# Mutations in a nanobody designed against a bacterial transposase IS200-like domain-containing protein

Target, transposase IS200-like domain-containing protein: MRRRHQRLNFVGSLHFVTTVTLERGNWFVSVNACTEILTIFEHYRKQCGLDCFGYVLMPDHLHALLMQTADDKTVSQFMNSLKRETSKSLHLADFAADTLWRERYDDVLIPGQRAAAARIEYMHYNPVRRGLVTEATDYLWSSVRFYFELSDHGLVTLSRP

Starting nanobody, numbered sequentially along the chain: QVQLVESGGSLVQPGGSLRLSCAASGRSVWPLVMGWFRQAPGKEREFVAAISWSGVRTNYADSAKGRFTLSRDNTKNTVYLQMNSLKPDDTAVYYCAAGRSVTVSSTEEKYDYWGQGTQVTVSS

Folding the sequences together gives this model.
């Protein structure tokens, strides 16, 4: 099918990205692993100048809602850096696999505020749906605590939609 | 912190319709789950309906299903309860409630903020 719409990477483009661990391995369960992933996430988010509107790091996957703010620094560049650097960091730390992530990730353009709100809510609910916690605010590895203005709102600098 | 103000309660005949509104204001009004509870004279307050912040998920009490529709407008921080086919049993004070939750609970204790209530009377 031929596309009439513009390229996916432009200033103001809002991307819901998903990357999944190889064979859906549950690599993100310890405080150290989750902290390392999110520290690397924040480093490259700042380097790429992306706004983050929400995220969740699940044991076997990561979701984030990211907006491109500069012409030459794209969400795909960020995802490539994130996947490469987290693989290197955690590979050295005890993982047996040569790569942490599946080769490809999902990237969905989000058209407006209602769709963005739905994806943020989805991300915050995911740990509850998966039975990791009873209350979303008990899960430390998502943006939910920022949105409820709790004092320890995490390692990633958030923007509001 | 969050204030909830209900409106739209009135007297209506059986079979009639009403639309209740609840406007939220104050600090941290989003992302809140919002819903409605009601209390008839001499009865415990009971759950009516709730809607998630995004509006994607809803929960309705059995007594409301098929007759009541909950919606929200986040540009106005307002939820609406459209009540159709009203019965005398629907007579109650209707309370708007909001909570810091990503679930749409029917449990009163999950709601942190409450409005003053608006009276709905269904009578011939």
């Amino acid at each position: 099918m031929r596309r009439r719409h513009q390229r996916l990477n432009f200033v103001g483009s809002l991307h819901f990205v998903t990357t999944v661990t190889l064979e859906r391995g549950n690599w993100f369960v310890s405080v150290n692993a989750c902290t390392e992933i999110l520290t690397i996430f924040e480093h490259y988010r700042k380097q790429c100048g992306l706004d983050c509107f929400g995220y969740v790091l699940m044991p076997d996957h990561l979701h984030a809602l990211l907006m491109q703010t500069a012409d030459d620094k794209t969400v795909s560049q960020f995802m490539n850096s994130l996947k490469r650097e987290t693989s290197k960091s955690l590979h050295l730390a005890d993982f047996a696999a040569d790569t942490l992530w599946r080769e490809r990730y999902d990237d969905v353009l989000i058209p407006g505020q209602r769709a963005a709100a739905a994806r943020i809510e989805y991300m915050h609910y995911n740990p509850v749906r998966r039975g990791l916690v009873t209350e979303a605010t008990d899960y430390l590895w998502s943006s939910v605590r920022f949105y409820f203005e709790l004092s320890d709102h995490g390692l990633v600098t958030l923007s509001r939609p | 912190q969050v204030q909830l103000v209900e409106s739209g309660g009135s007297l209506v005949q059986p079979g009639g319709s009403l639309r209740l509104s609840c406007a939220a204001s104050g600090r941290s009004v989003w992302p809140l789950v919002m819903g409605w509870f009601r209390q008839a004279p001499g009865k415990e307050r009971e759950f009516v309906a709730a809607i998630s912040w995004s509006g994607v998920r809803t929960n309705y009490a059995d007594s409301a299903k098929g007759r009541f529709t909950l919606s929200r407008d986040n540009t106005k921080n307002t939820v609406y309860l459209q009540m159709n086919s009203l019965k005398p049993d629907d007579t109650a004070v209707y309370y708007c409630a909001a909570g810091r939750s990503v679930t749409v609970s029917s449990t009163e204790e999950k709601y942190d903020y409450w409005g003053q209530g608006t009276q709905v009377t269904v009578s011939s």

All structures and binding outcomes described here were computed, not measured.

1. The first mutant changed T to P at position 103 and K to R at position 110, both in CDR3. T103 had rested against target Y125, and K110 had formed a salt bridge with target E135. Predicted affinity was far lower, and the starting nanobody remained the parent sequence. No reliable pose emerged. Arginine preserves the charge, so backbone strain from proline was a plausible, though unisolated, cause.

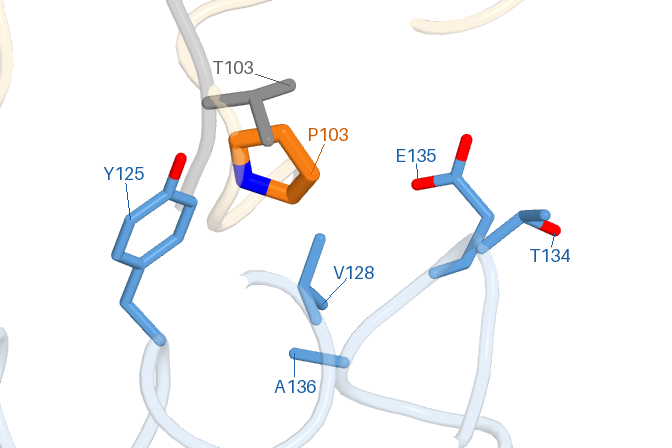
T to P at position 103 near target Y125 and E135, with the old side chain gray, the new one orange and target residues blue. Dashes in these pictures mark polar contacts in a single prediction; the text goes by what most predictions agree on, which may be fewer bonds.

2. S to D at position 28 (CDR1) was paired with S to A at position 54 (CDR2). S28 had hydrogen-bonded to target E149, while S54 had touched target A117 and A118 and hydrogen-bonded to E121. The mutant underperformed in silico and was dropped. Its placement was uncertain, but aspartate may have repelled E149, and alanine lacks a hydroxyl to offer E121.

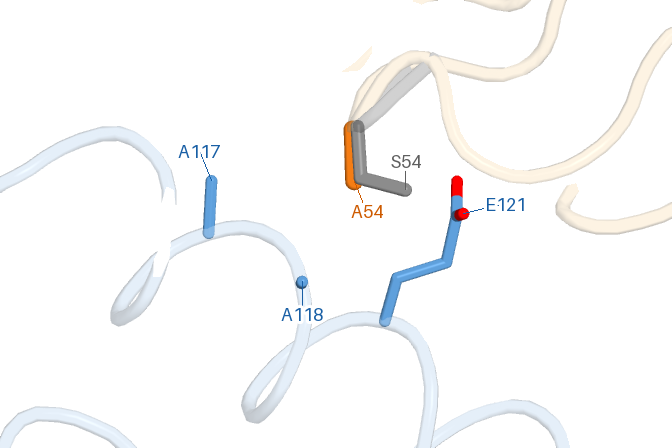
S to A at position 54, with target A117, A118 and E121.

3. This mutant carried P to S at position 31 (CDR1) and V to P at position 104 (CDR3). P31 had lain against target Y147 and F148; V104 had no lasting contact. The modelled interface improved, and both mutations entered the parent sequence. S31 kept the same aromatic neighbours and P104 stayed clear of the target. The contacts did not explain the gain, which may have reflected loop shape.

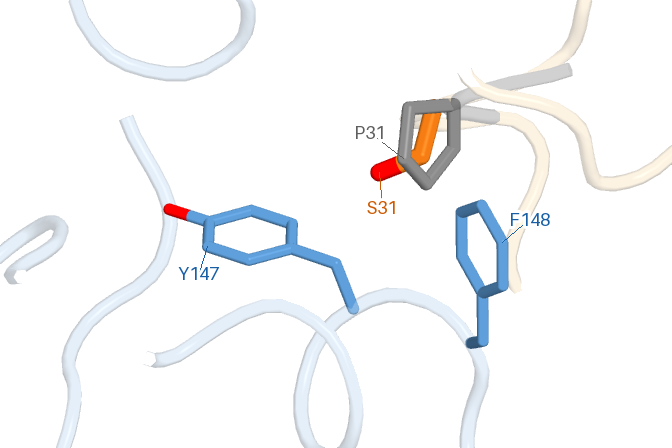
P to S at position 31, with target Y147 and F148.

4. S to L at position 28 accompanied S to A at position 101 (CDR3). S28 had leaned on target E149 and hydrogen-bonded to it, whereas S101 had only grazed target F148. Predicted affinity was much lower, so neither mutation was kept. The model could not place the mutant with confidence. Possibly leucine fitted poorly beside E149, with alanine adding nothing in compensation.

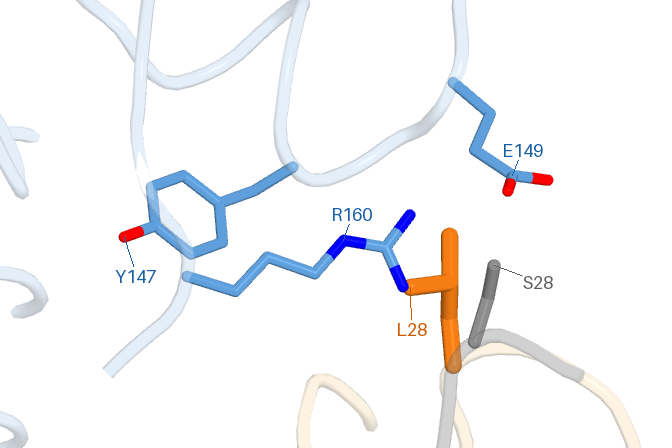
S to L at position 28, with target Y147, E149 and R160.

5. The same serines, next to target E149 and F148 respectively, were changed again: S to V at position 28 and S to R at position 101. This mutant outperformed the parent sequence in silico and replaced it. V28 nestled against target F148 and E149, R101 formed a salt bridge with target E135, and binder W53 gained contact with target Y147. Compact nonpolar packing and the new charge pair probably outweighed the lost hydrogen bond, although their shares were not separated.

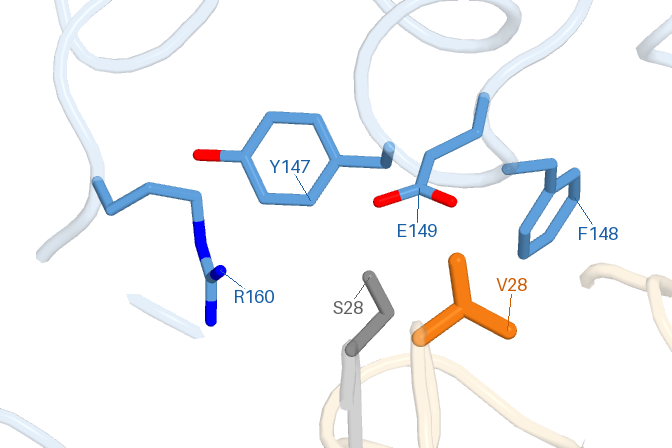
S to V at position 28, with target Y147, F148, E149 and R160.

6. Next came V to Y at position 28 and S to R at position 52 (CDR2). V28 had contacted target F148 and E149, and S52 had hydrogen-bonded to target E121. The modelled interface deteriorated sharply, and the parent sequence stood. No dependable pose was found. Both replacements were much larger, suggesting crowding despite arginine's favorable charge for E121.

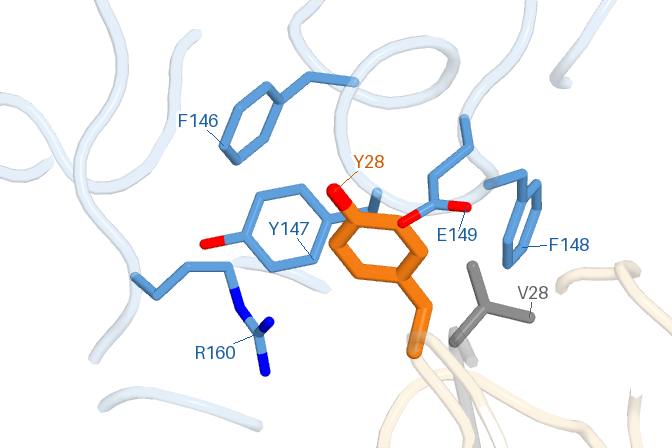
V to Y at position 28, overlaid on the parent's pose, with target F148, E149 and R160.

7. Two CDR2 mutations were combined, S to F at position 54 and R to T at position 57. S54 had sat against target A117, A118 and E121, hydrogen-bonding to the last, and R57 had lain along target Y125. The mutant underperformed badly in silico and was discarded. Its binding mode was unresolved. Phenylalanine probably crowded the helix and forfeited the hydroxyl bond, while threonine may have been too short to reach Y125.

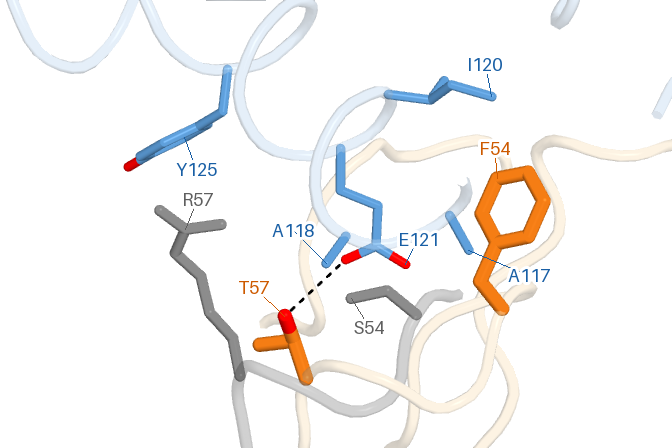
S to F at position 54 and R to T at position 57, with target A117, A118, E121 and Y125.

8. Also in CDR2, W to M at position 53 was made with G to A at position 55. W53 had covered target A117, I120 and Y147 and made a backbone hydrogen bond to E121, which G55 only brushed. Predicted affinity was higher, and both mutations were carried forward. M53 pressed against A117, I120 and E121 without that bond, while A55 remained peripheral. Binder W30 gained target A117 and I120 and left target R160, which binder R27 now touched. The slimmer methionine may have let W30 settle onto this nonpolar patch.

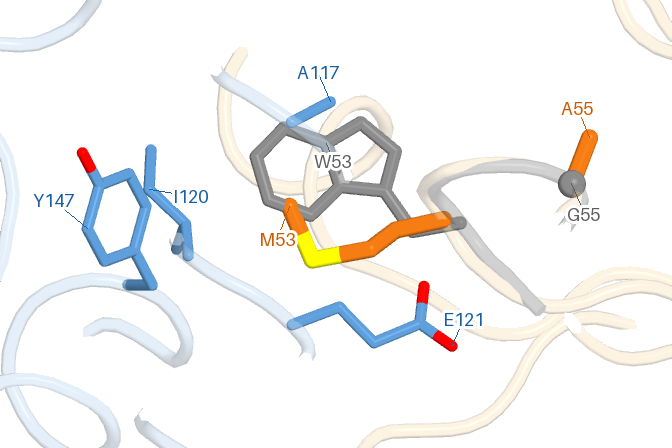
W to M at position 53 and G to A at position 55, with target A117, I120, E121 and Y147.

9. S to G at position 106 and E to K at position 109 altered CDR3 residues that made no persistent target contact. Predicted affinity was essentially unchanged, and the parent sequence was retained. Neither new residue engaged the target, which probably explained why even a charge reversal was tolerated.

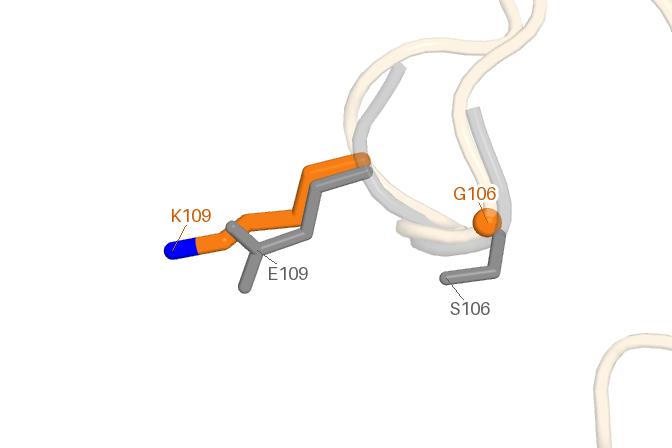
S to G at position 106 and E to K at position 109, with no target residue near enough to draw.

10. This mutant combined S to D at position 52 with K to T at position 110. S52 had hydrogen-bonded to target E121, and K110 had paired with target E135. In silico it underperformed by a wide margin and was set aside. No trustworthy pose resulted. Aspartate beside E121 would be repulsive, and threonine could not preserve the salt bridge.

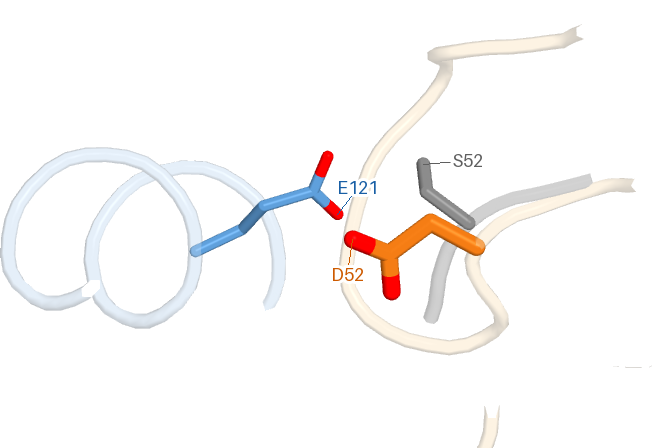
S to D at position 52, overlaid on the parent's pose, with target E121.

11. L to I at position 32 (CDR1) was tested with T to S at position 103. L32 had contacted target F148, and T103 target Y125. The modelled interface deteriorated severely; neither mutation was adopted. Conservative as both were, the mutant had no well-defined pose. Moving leucine's branch point or removing threonine's methyl group may have loosened the fit against these aromatic rings.

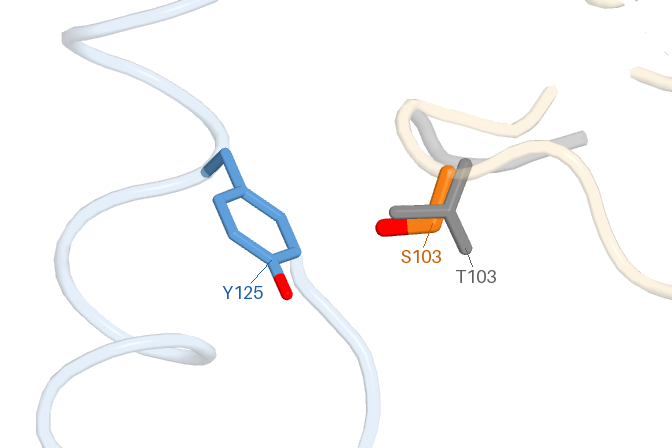
T to S at position 103, with target Y125.

12. The mutations here were S to W at position 31 and R to Y at position 101. In the current parent sequence, S31 had touched target Y147 and F148 and hydrogen-bonded to the Y147 backbone, while R101 had bridged to target E135. Predicted affinity was far lower, and the mutant was rejected. Its pose was uncertain. Tryptophan was probably too large for a site that had held proline or serine, and tyrosine removed the charge pair.

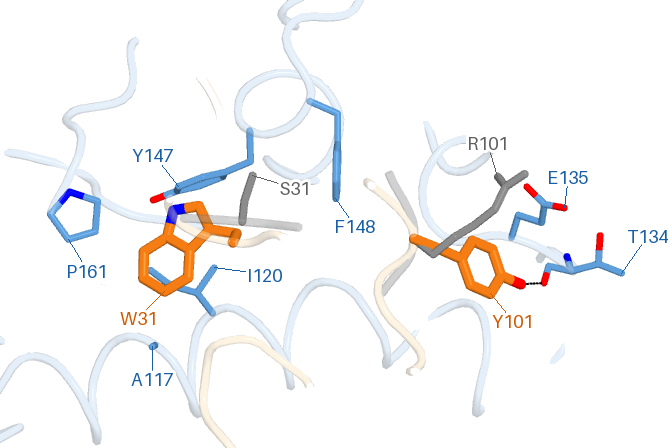
S to W at position 31 and R to Y at position 101, with target E135, Y147 and F148.

13. In CDR3, R to W at position 100 was joined by V to K at position 102. R100 had rested on target F148, and V102 on target Y125 and A136. The mutant heavily underperformed the parent sequence in silico and was not kept. It could not be placed reliably. Lysine may have brought a charge into a nonpolar contact, and the rigid tryptophan may have fitted poorly.

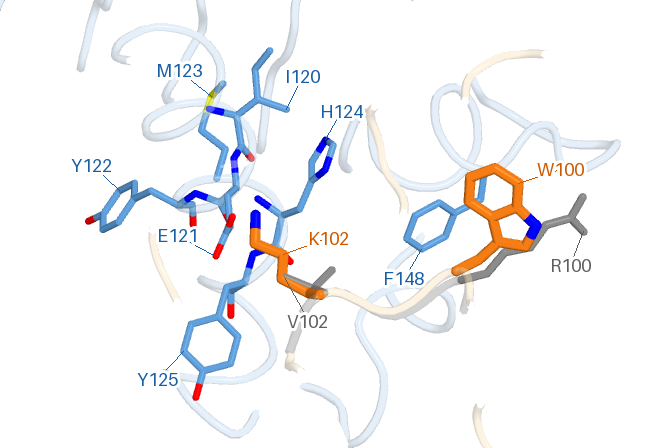
R to W at position 100 and V to K at position 102, overlaid on the parent's pose, with target H124, Y125 and F148.

14. Two CDR1 mutations followed, R to K at position 27 and L to V at position 32. R27 had formed a salt bridge with target E149 while lying against the like-charged target R160; L32 had touched target F148. The modelled interface deteriorated greatly, leaving the parent sequence in place. No convincing pose was obtained. Lysine may not have reproduced arginine's geometry, and valine, β-branched like the earlier isoleucine, may have met F148 poorly.

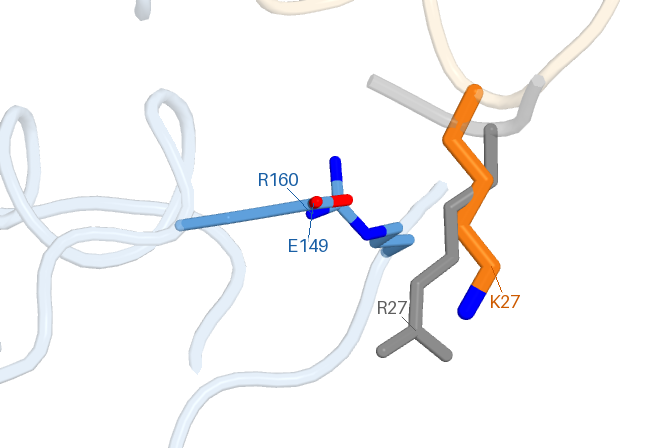
R to K at position 27, with target E149 and R160.

15. R to E at position 100 was combined with K to I at position 110. R100 had lain on target F148, and K110 had paired with target E135. Predicted affinity was lower, so both mutations were dropped. E100 still touched F148, but I110 made no stable contact. Binder R27 shifted from target R160 toward E149, and binder W30 lost target I120. Reduced packing and less positive charge facing an acidic surface were plausible causes.

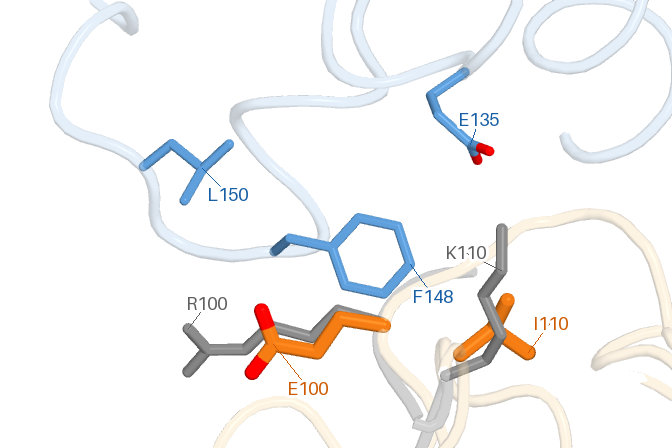
R to E at position 100 and K to I at position 110, with target E135, F148 and L150.

16. This mutant changed T to V at position 103 and S to G at position 105. T103 had contacted target Y125, whereas S105 had no consistent partner. The modelled interface improved, and both mutations were kept. V103 stayed against Y125 and G105 remained free, although binder K110 lost its salt bridge with target E135. Unlike proline or serine, valine retains threonine's branched shape, and its extra methyl group may have suited the ring. Added flexibility from glycine could also have contributed.

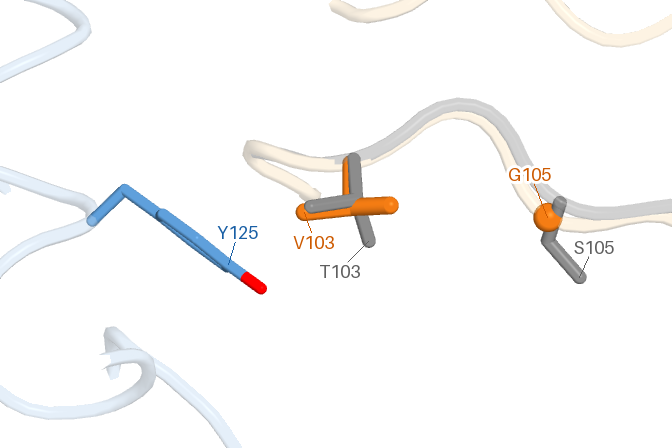
T to V at position 103 and S to G at position 105, with target Y125.

Mutant 16 was the best design overall, with a confidently modelled interface and much higher predicted affinity than the starting nanobody.

Final sequence: QVQLVESGGSLVQPGGSLRLSCAASGRVVWSLVMGWFRQAPGKEREFVAAISMSAVRTNYADSAKGRFTLSRDNTKNTVYLQMNSLKPDDTAVYYCAAGRRVVPGSTEEKYDYWGQGTQVTVSS

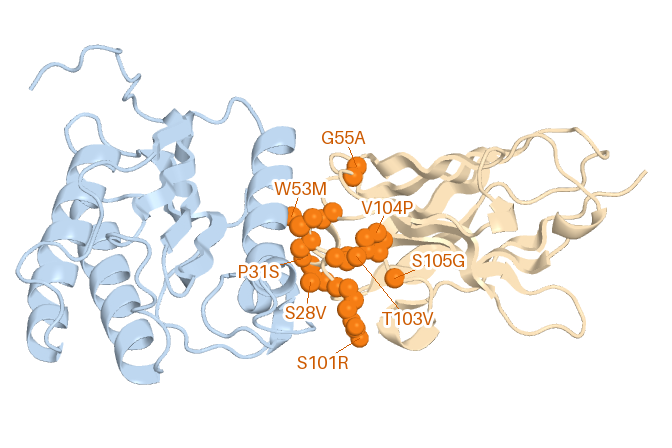
The whole final complex, with the target pale blue, the binder pale orange and side chains that differ from the start as orange spheres.

Because mutations came in pairs, preferences at single positions remained inferences. Around target Y147 and F148, the predictions favored compact binder residues, V28 and S31, supported by L32, R100 and a W30 that also reached target A117 and I120. They favored a flexible nonpolar M53 on that same helix, small hydroxyl-bearing S52 and S54 at target E121, and branched nonpolar V102 and V103 on target Y125. Binder arginines complemented the target's glutamates: R27 with E149, R57 with E121 and R101 with E135, while the K110 bridge appeared dispensable in the final design.

The predictions disfavored mutants with bulky residues at binder positions 28, 31, 52 or 54, acidic residues at 28, 52 or 100, β-branching at 32, lysine at 27 or 102, or proline or serine at 103. Changes at the non-contacting positions 104 to 106 and 109 were tolerated.